The target was a bacterial ASCH domain-containing protein.

Target sequence: MILGFNKQFKEPILNGSKIHTIRADKNNRWKKGNKIHFATGVRTKDYSQFKFGECKSVQYLRIDYPKCEITGQPIHAPTVQIDNQYITSEEIQELALKDGFKNKADFFKWFKDDFEGVLIHWTNFKY

Starting nanobody, numbered sequentially along the chain: EVQLVESGGGVVQPGGSLRLSCVASRIILSLDTVAWYRQTPGNQRDWLATIYENTPPSYADSVKGRFTVSRDNAKNTVYLQMNSLRPEDTALYYCRDRDNFYWGQGTLVTVSS

Modelled complex:
């Protein structure tokens, strides 16, 4: 299966600091044993496969941005669940770093709305 | 906590070779993903190569074909074999484990005639 990445994630994948990716996977396609073709420029003339790997495990991920039903204003900071367990602010920082972001602030700039999907792991690490 | 120690740097002529070593200063379960970097004064560290547990190594374009990363699991050691060295390879060289966020002292490589 092909995983496409923004160019900023190529070096973090290659140097080992990024060890998983977060995808919607609405059809539940990702499972342990799936082969991974890491690529940039998917669906463009600049398509480039740069690494081969394997899905080692999959974990459920959910991000919620709670808002007041009346005002629409944020109630508190976004929350993150992995396998239906809320994780702490410190654990969110670890998730962000291992997903190839500089910090959790940059992670939430990328995931700026409610999100439901999966962590696709290509190492033996799990949360 | 785990400290990686680089060694094997020295002075070599252009076209020469060196082998750098990266060893854990304490016993750990394994070095599964180790990356090599280099740094010149006033610049950021540049990624060079990574050795993985179960997939082929990766190399930066600047060193591909000249540098080879390998491991000896019995010695818990990762090596960087550097061939066809050039003056621009002069730098302080570091290794880093995936889970270690600290930099060691590095090992100096000087390529000059």
């Amino acid at each position: 299966m092909i995983l496409g990445f923004n160019k900023q994630f190529k070096e973090p994948i290659l140097n080992g600091s990024k060890i998983h990716t977060i995808r919607a996977d609405k059809n539940n396609r990702w499972k342990k044993g799936n082969k991974i073709h890491f690529a940039t420029g998917v669906r463009t003339k600049d398509y480039s496969q740069f690494k081969f790997g394997e899905c080692k495990s999959v974990q459920y991920l959910r991000i919620d941005y709670p808002k007041c039903e009346i005002t629409g204003q944020p109630i508190h900071a976004p929350t993150v669940q992995i396998d239906n367990q809320y994780i702490t602010s410190e654990e969110i920082q670890e998730l962000a770093l291992k997903d190839g972001f500089k910090n959790k602030a940059d992670f939430f700039k990328w995931f700026k709305d409610d999100f439901e999907g999966v962590l696709i792991h290509w190492t033996n690490f799990k949360y | 906590e785990v400290q990686l120690v680089e060694s094997g740097g020295g002075v070599v002529q252009p076209g020469g070779s060196l082998r750098l070593s990266c060893v854990a200063s304490r016993i750990i379960l394994s070095l599964d993903t180790v990356a090599w970097y280099r740094q010149t004064p006033g610049n950021q560290r540049d990624w060079l190569a990574t050795i993985y547990e179960n997939t082929p190594p990766s190399y930066a374009d600047s060193v591909k074909g000249r540098f080879t990363v390998s491991r000896d699991n019995a010695k818990n050691t990762v090596y960087l074999q550097m061939n066809s060295l050039r003056p621009e390879d002069t730098a302080l060289y570091y290794c880093r484990d995936r889970d270690n966020f600290y930099w060691g002292q590095g090992t100096l490589v000087t390529v000059s005639s």

All structures and binding effects here came from computation, not experiment.

## Step 1: A35->S/Y52->V/T55->F

A35->S/Y52->V/T55->F in the binder was expected to lower affinity, so the starting sequence remained the working design. Y52 in CDR2 had hydrogen-bonded to the backbone of target L14, while the other two residues only grazed the surface. Valine cannot make that bond, but the variant had no reliable pose, and no single mutation could be blamed.

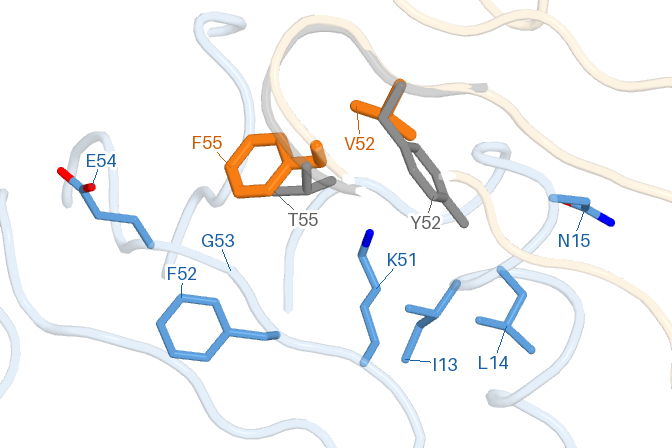
T55->F and Y52->V on the earlier pose near target L14, K51 and F52, with old side chains gray, new ones orange and target residues blue. Here and below, any dashes link polar atoms that lie close in one sampled model; a bond that most other predictions lack is treated as absent in the text.

## Step 2: R98->L

Following R98->L in CDR3, predicted binding was essentially unaltered, and the mutation was not kept. Arginine had packed against target I19; leucine only brushed target N15, G16 and T123. The binder shifted, gaining three hydrogen bonds to the target backbone but losing some packing and its D99 salt bridge to target K98, apparently an even trade.

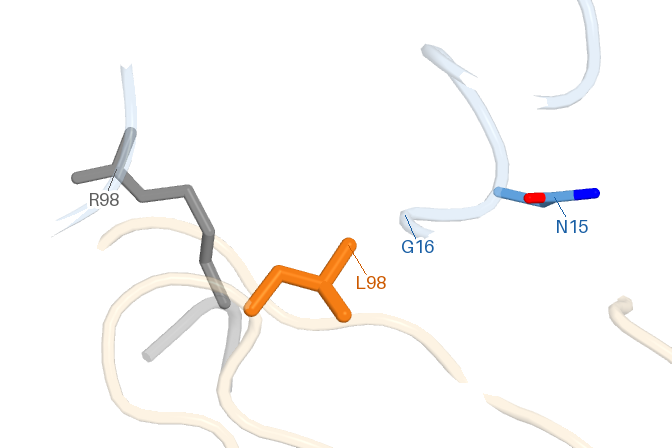
R98->L near target N15 and G16, with the old binder laid onto the new pose.

## Step 3: T55->S

The thing to know about T55->S is that it strengthened the modelled interaction, and so entered the working design. This CDR2 residue still lightly touched target K51 and F52 but no longer G53, and binder S58 eased away from target L14. Those contacts did not explain the gain.

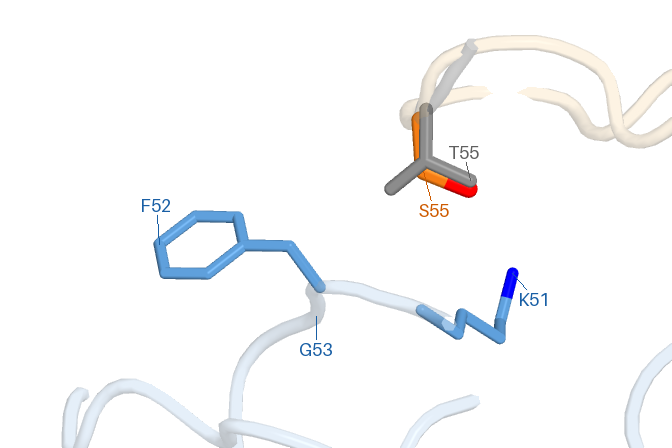
T55->S beside target K51, F52 and G53.

## Step 4: T50->N/S58->F/D99->N

Per the model, T50->N/S58->F/D99->N probably lowered affinity sharply, and it was dropped. Binder T50 had hydrogen-bonded to the target L14 backbone and rested against N15, binder S58 had skimmed target L14 and K51, and binder D99 had paired with target K98. No dependable pose emerged, leaving both crowding and lost charge as possible causes.

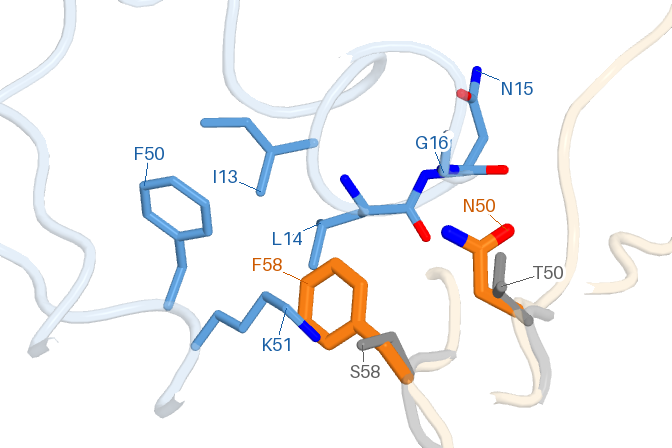
S58->F and T50->N on the earlier pose, near target L14, N15 and K51.

## Step 5: R98->E

With R98->E, the predicted interface was far worse than the working design's, so arginine stayed. It had been lying against target I19 and T123, whereas the glutamate variant could not be placed with confidence. Since leucine had been tolerated, the likely problem was adding negative charge rather than losing arginine.

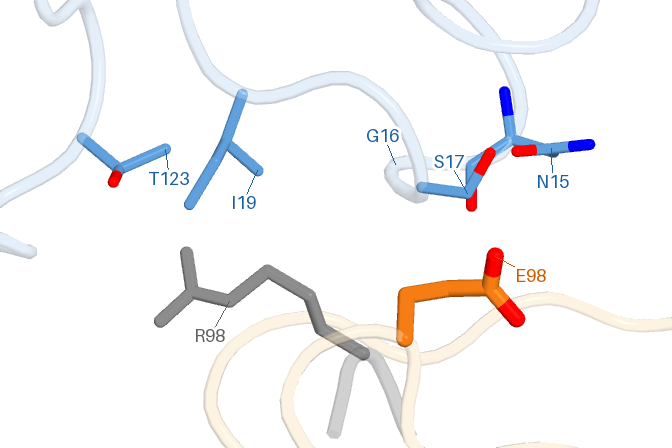
R98->E on the earlier pose, near target I19 and T123.

## Step 6: E53->L

E53->L in CDR2 was expected to lower affinity greatly and was discarded. Glutamate had made only glancing contact with target N124, and the leucine variant had no convincing pose. So slight a contact did not account for the loss.

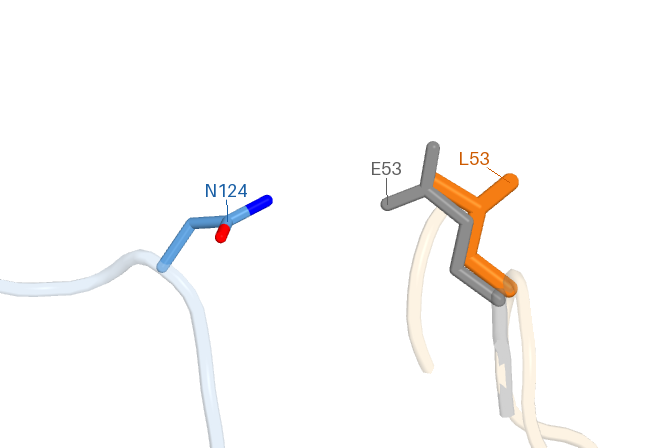
E53->L on the earlier pose, near target N124.

## Step 7: D99->N

Following D99->N alone, computed binding was greatly reduced, and aspartate was retained. This CDR3 residue had formed a salt bridge with target K98, and the variant could not be reliably positioned. Asparagine is similar in shape but neutral, so the charge probably mattered. This mutation could by itself have explained step 4.

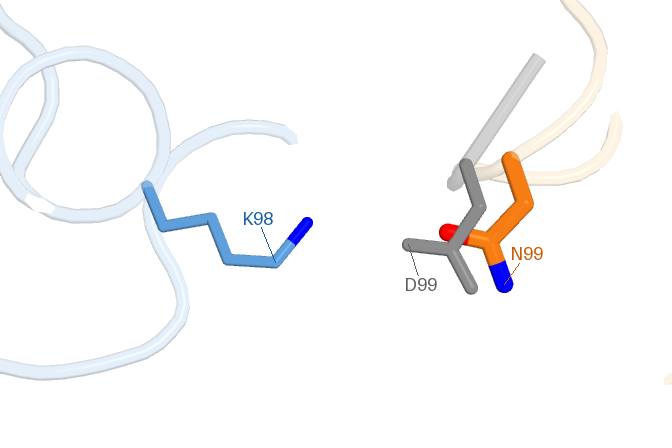
D99->N beside target K98.

## Step 8: T33->D/V34->M/F101->N

T33->D/V34->M/F101->N weakened the modelled interaction severely and was set aside. In CDR1, T33 had grazed target N15 and G16 and V34 had made no lasting contact, while F101 in CDR3 had packed against target L97. The variant's pose was uncertain, and the three effects could not be separated.

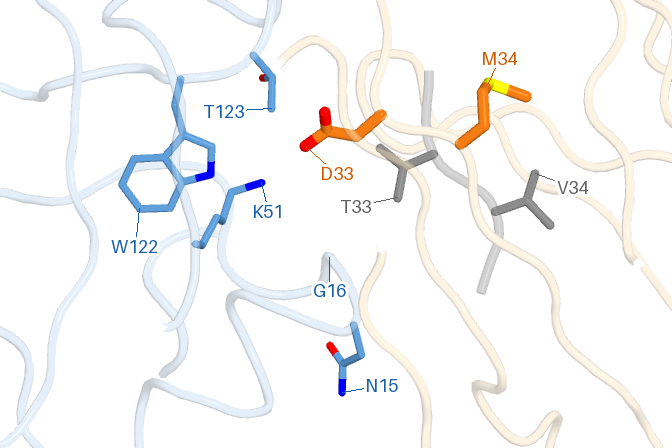
T33->D and V34->M, with target N15, G16 and W122.

## Step 9: N54->D

According to the model, N54->D probably boosted affinity, and it joined the working design. Asparagine had no steady partner at this CDR2 position, but aspartate formed a salt bridge with target K56. Binder A35 and Y52 also settled against target N15 and K51, respectively. Adding a complementary charge without extra bulk plausibly drew the surfaces together.

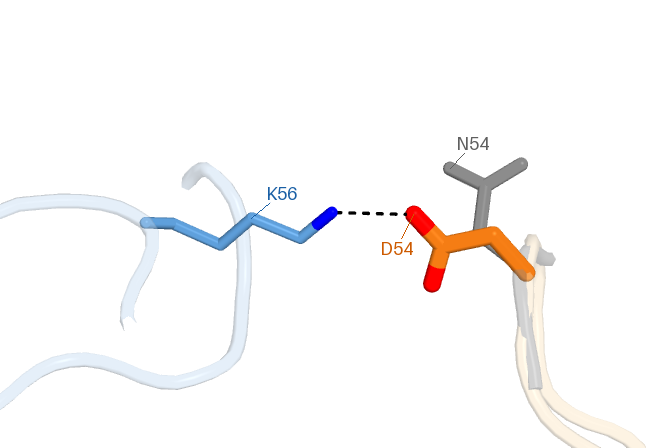
N54->D beside target K56.

## Step 10: Y52->F/R98->L/F101->N

The interface computed for Y52->F/R98->L/F101->N was better than the working design's, and all three mutations were carried forward. Without the hydroxyl, binder F52 lost the hydrogen bond to target L14 but packed against both L14 and K51. Binder residue 98 left target I19 and T123 for G16, and residue 101 had no stable contact before or after.

The binder shifted, giving up the D54 salt bridge and some packing on target N15. In exchange, its Y37, S55 and D99 hydrogen-bonded to the backbones of target N15, F52 and N124, respectively. R98->L alone had produced similar bonds, so it probably drove the shift, though the gain belonged to the combination.

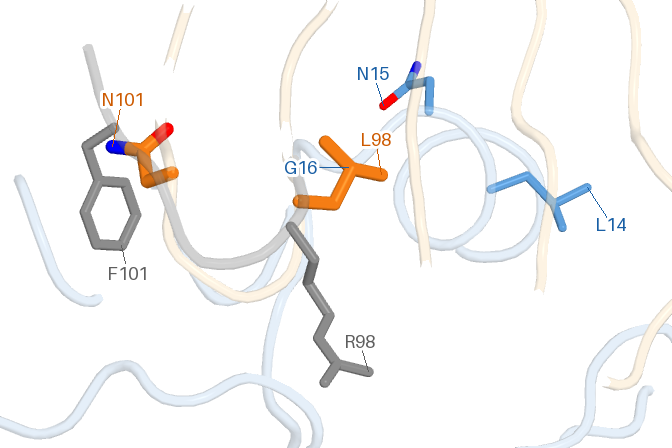
R98->L and F101->N with target L14, N15 and G16, the old binder laid onto the new pose.

## Step 11: L29->S

L29->S in CDR1 was expected to leave affinity about the same and was not adopted. Neither side chain engaged the target consistently, which probably explained why a small polar residue could replace a hydrophobic one.

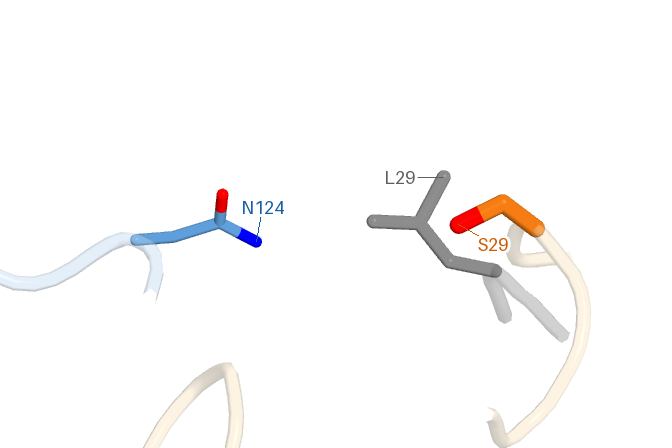
L29->S, shown with target N124.

## Step 12: S58->V

Following S58->V in CDR2, predicted binding was reduced, and serine stayed. Both residues packed against target L14, so the contacts offered no clear cause. Valine's branched side chain may have fitted less comfortably there.

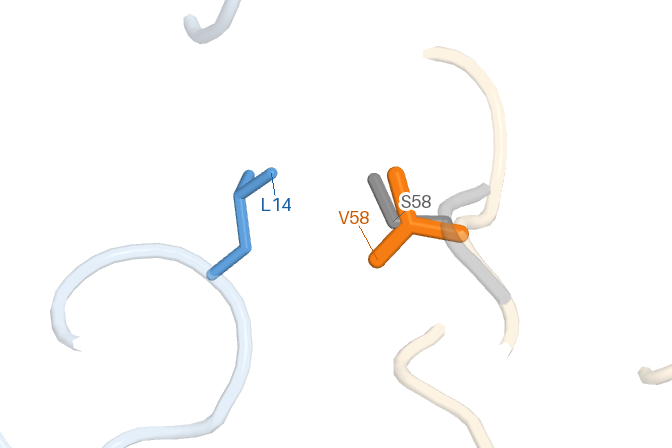
S58->V beside target L14.

## Step 13: S58->D

The point about S58->D is that it greatly weakened the modelled interaction, leaving the working design unchanged. Serine had sat against target L14, while the aspartate variant gave no trustworthy pose. Pressing a carboxylate against leucine would presumably strip away its water without offering a compensating charge.

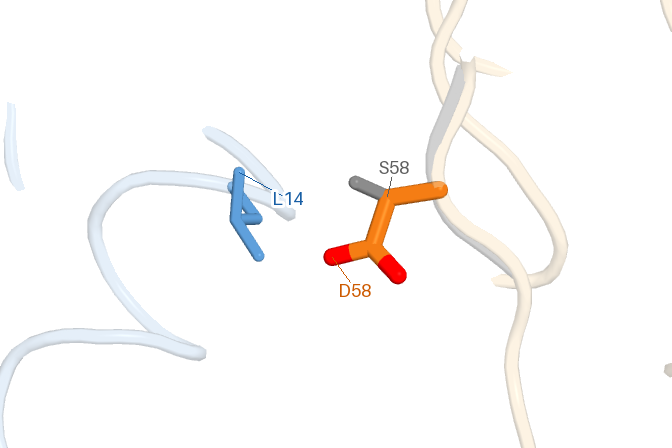
S58->D on the earlier pose, beside target L14.

## Step 14: S58->A

Per the model, S58->A probably raised affinity, and it was kept. Alanine packed against target L14, as serine had. Taken with valine and aspartate, this suggested a tight, hydrophobic spot that suited a methyl group better than anything larger or more polar.

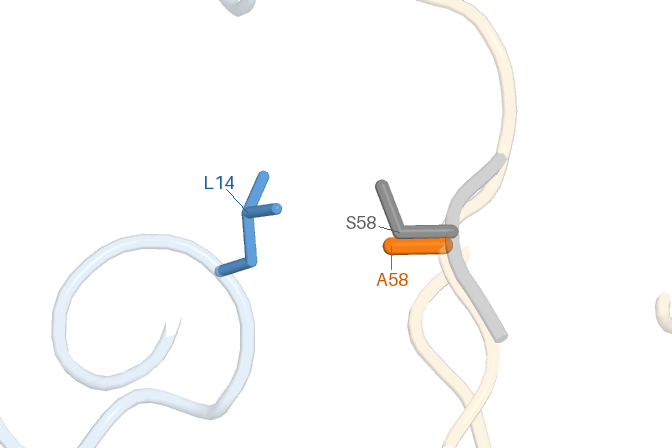
S58->A beside target L14.

## Step 15: S55->H

With S55->H, the predicted interface was worse than the working design's, so serine remained. Serine had hydrogen-bonded to the backbone of target F52. Histidine bonded to that of target F50 instead and packed along F50, K51 and F52. The broader contact apparently did not repay losing the original bond or accommodating a ring.

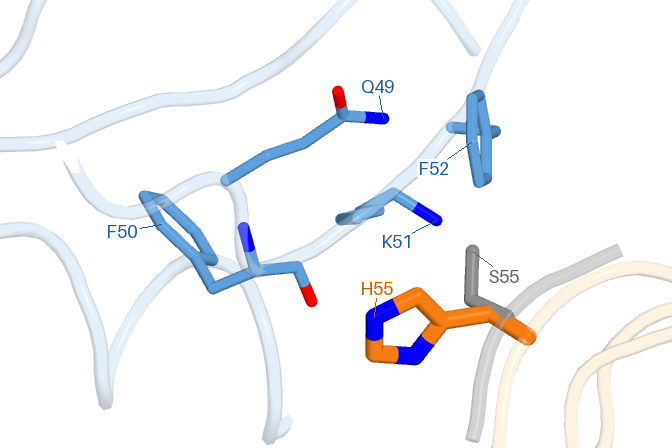
S55->H beside target F50, K51 and F52.

## Step 16: D54->S

D54->S was expected to leave affinity largely intact and was not taken forward. Both residues merely brushed target F52. The salt bridge to target K56 had disappeared in step 10, so the charge probably had little left to contribute.

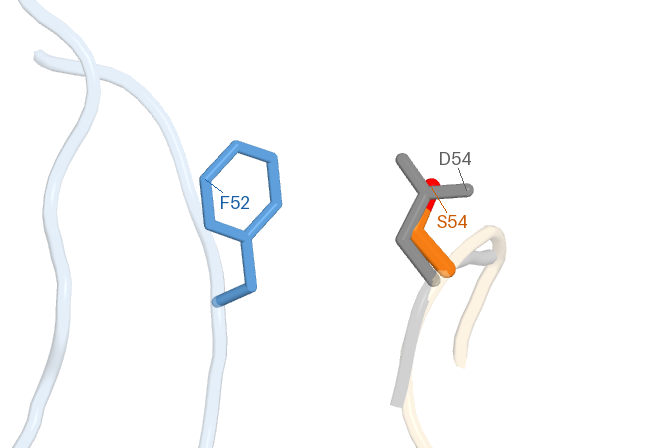
D54->S near target F52.

## Step 17: S30->N/V34->M/E53->K

Following S30->N/V34->M/E53->K, computed binding was roughly unaltered, and the working design stood. None of these CDR1 and CDR2 positions held a steady target contact before or after. Tolerance of lysine at binder position 53 contrasted with the cost of leucine earlier, perhaps because lysine is polar or because the pose had changed.

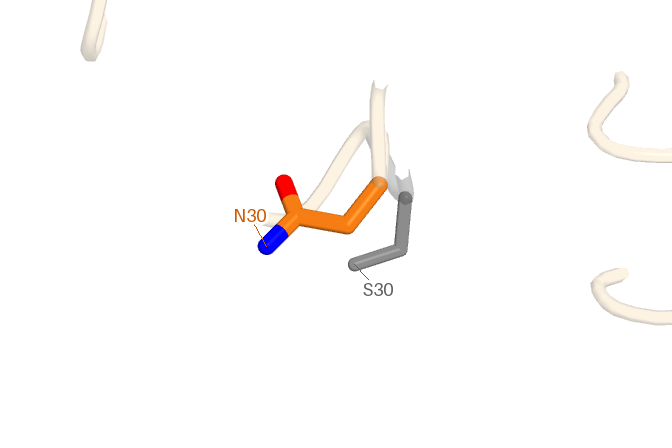
S30->N, with no target residue close enough to be drawn.

## Step 18: T50->I/S55->W/L98->F

T50->I/S55->W/L98->F weakened the predicted interaction sharply and was rejected. Binder T50 and S55 had hydrogen-bonded to the backbones of target L14 and F52, and binder L98 had lain against target G16. Removing two hydroxyls while adding bulk plausibly spoiled that fit, but the pose was unresolved and no mutation could be singled out.

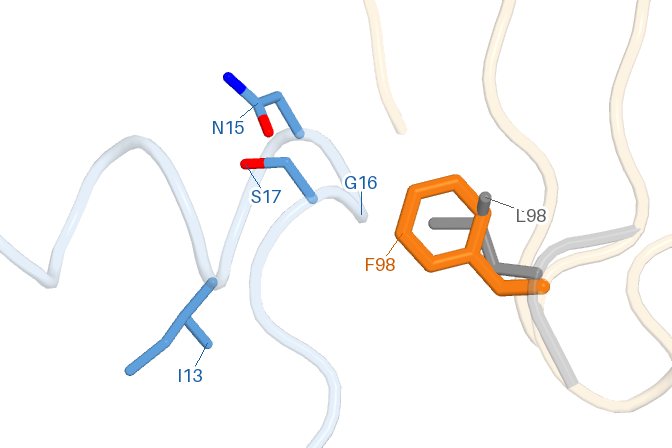
L98->F on the earlier pose, near target N15, G16 and S17.

## The final design

The best design came from step 14. It carried Y52->F/N54->D/T55->S/S58->A/R98->L/F101->N and was predicted to bind far better than the start, with a confidently modelled interface.

Final sequence: EVQLVESGGGVVQPGGSLRLSCVASRIILSLDTVAWYRQTPGNQRDWLATIFEDSPPAYADSVKGRFTVSRDNAKNTVYLQMNSLRPEDTALYYCRDLDNNYWGQGTLVTVSS

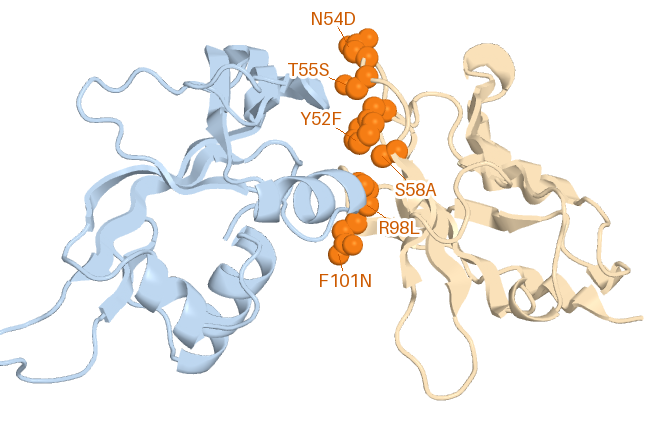
The final complex, with the target pale blue, the binder pale orange and mutated side chains as orange spheres.

## What this target wants

The predictions favored a binder that covered target L14 and hydrogen-bonded to exposed target backbone. Framework W47 lay across target E11, L14 and N15, although it was never varied. Binder F52 set an aromatic ring against target L14 and K51, and position 58 did best with small, nonpolar alanine.

Around that patch, the binder's hydroxyl-bearing Y37, T50 and S55 bonded to the backbones of target N15, L14 and F52, respectively. In CDR3, L98 covered target G16, while N100 and the backbone of D99 bonded to target N124. Aspartate was strongly preferred to asparagine at binder position 99, though that was tested only in the earlier pose.

The predictions argued against branching or negative charge at binder position 58, histidine at 55 and, in the earlier pose, glutamate at 98 or leucine at 53. Aspartate at 54 seemed to help only while it reached target K56, so a charge pair is worth rechecking whenever the pose moves.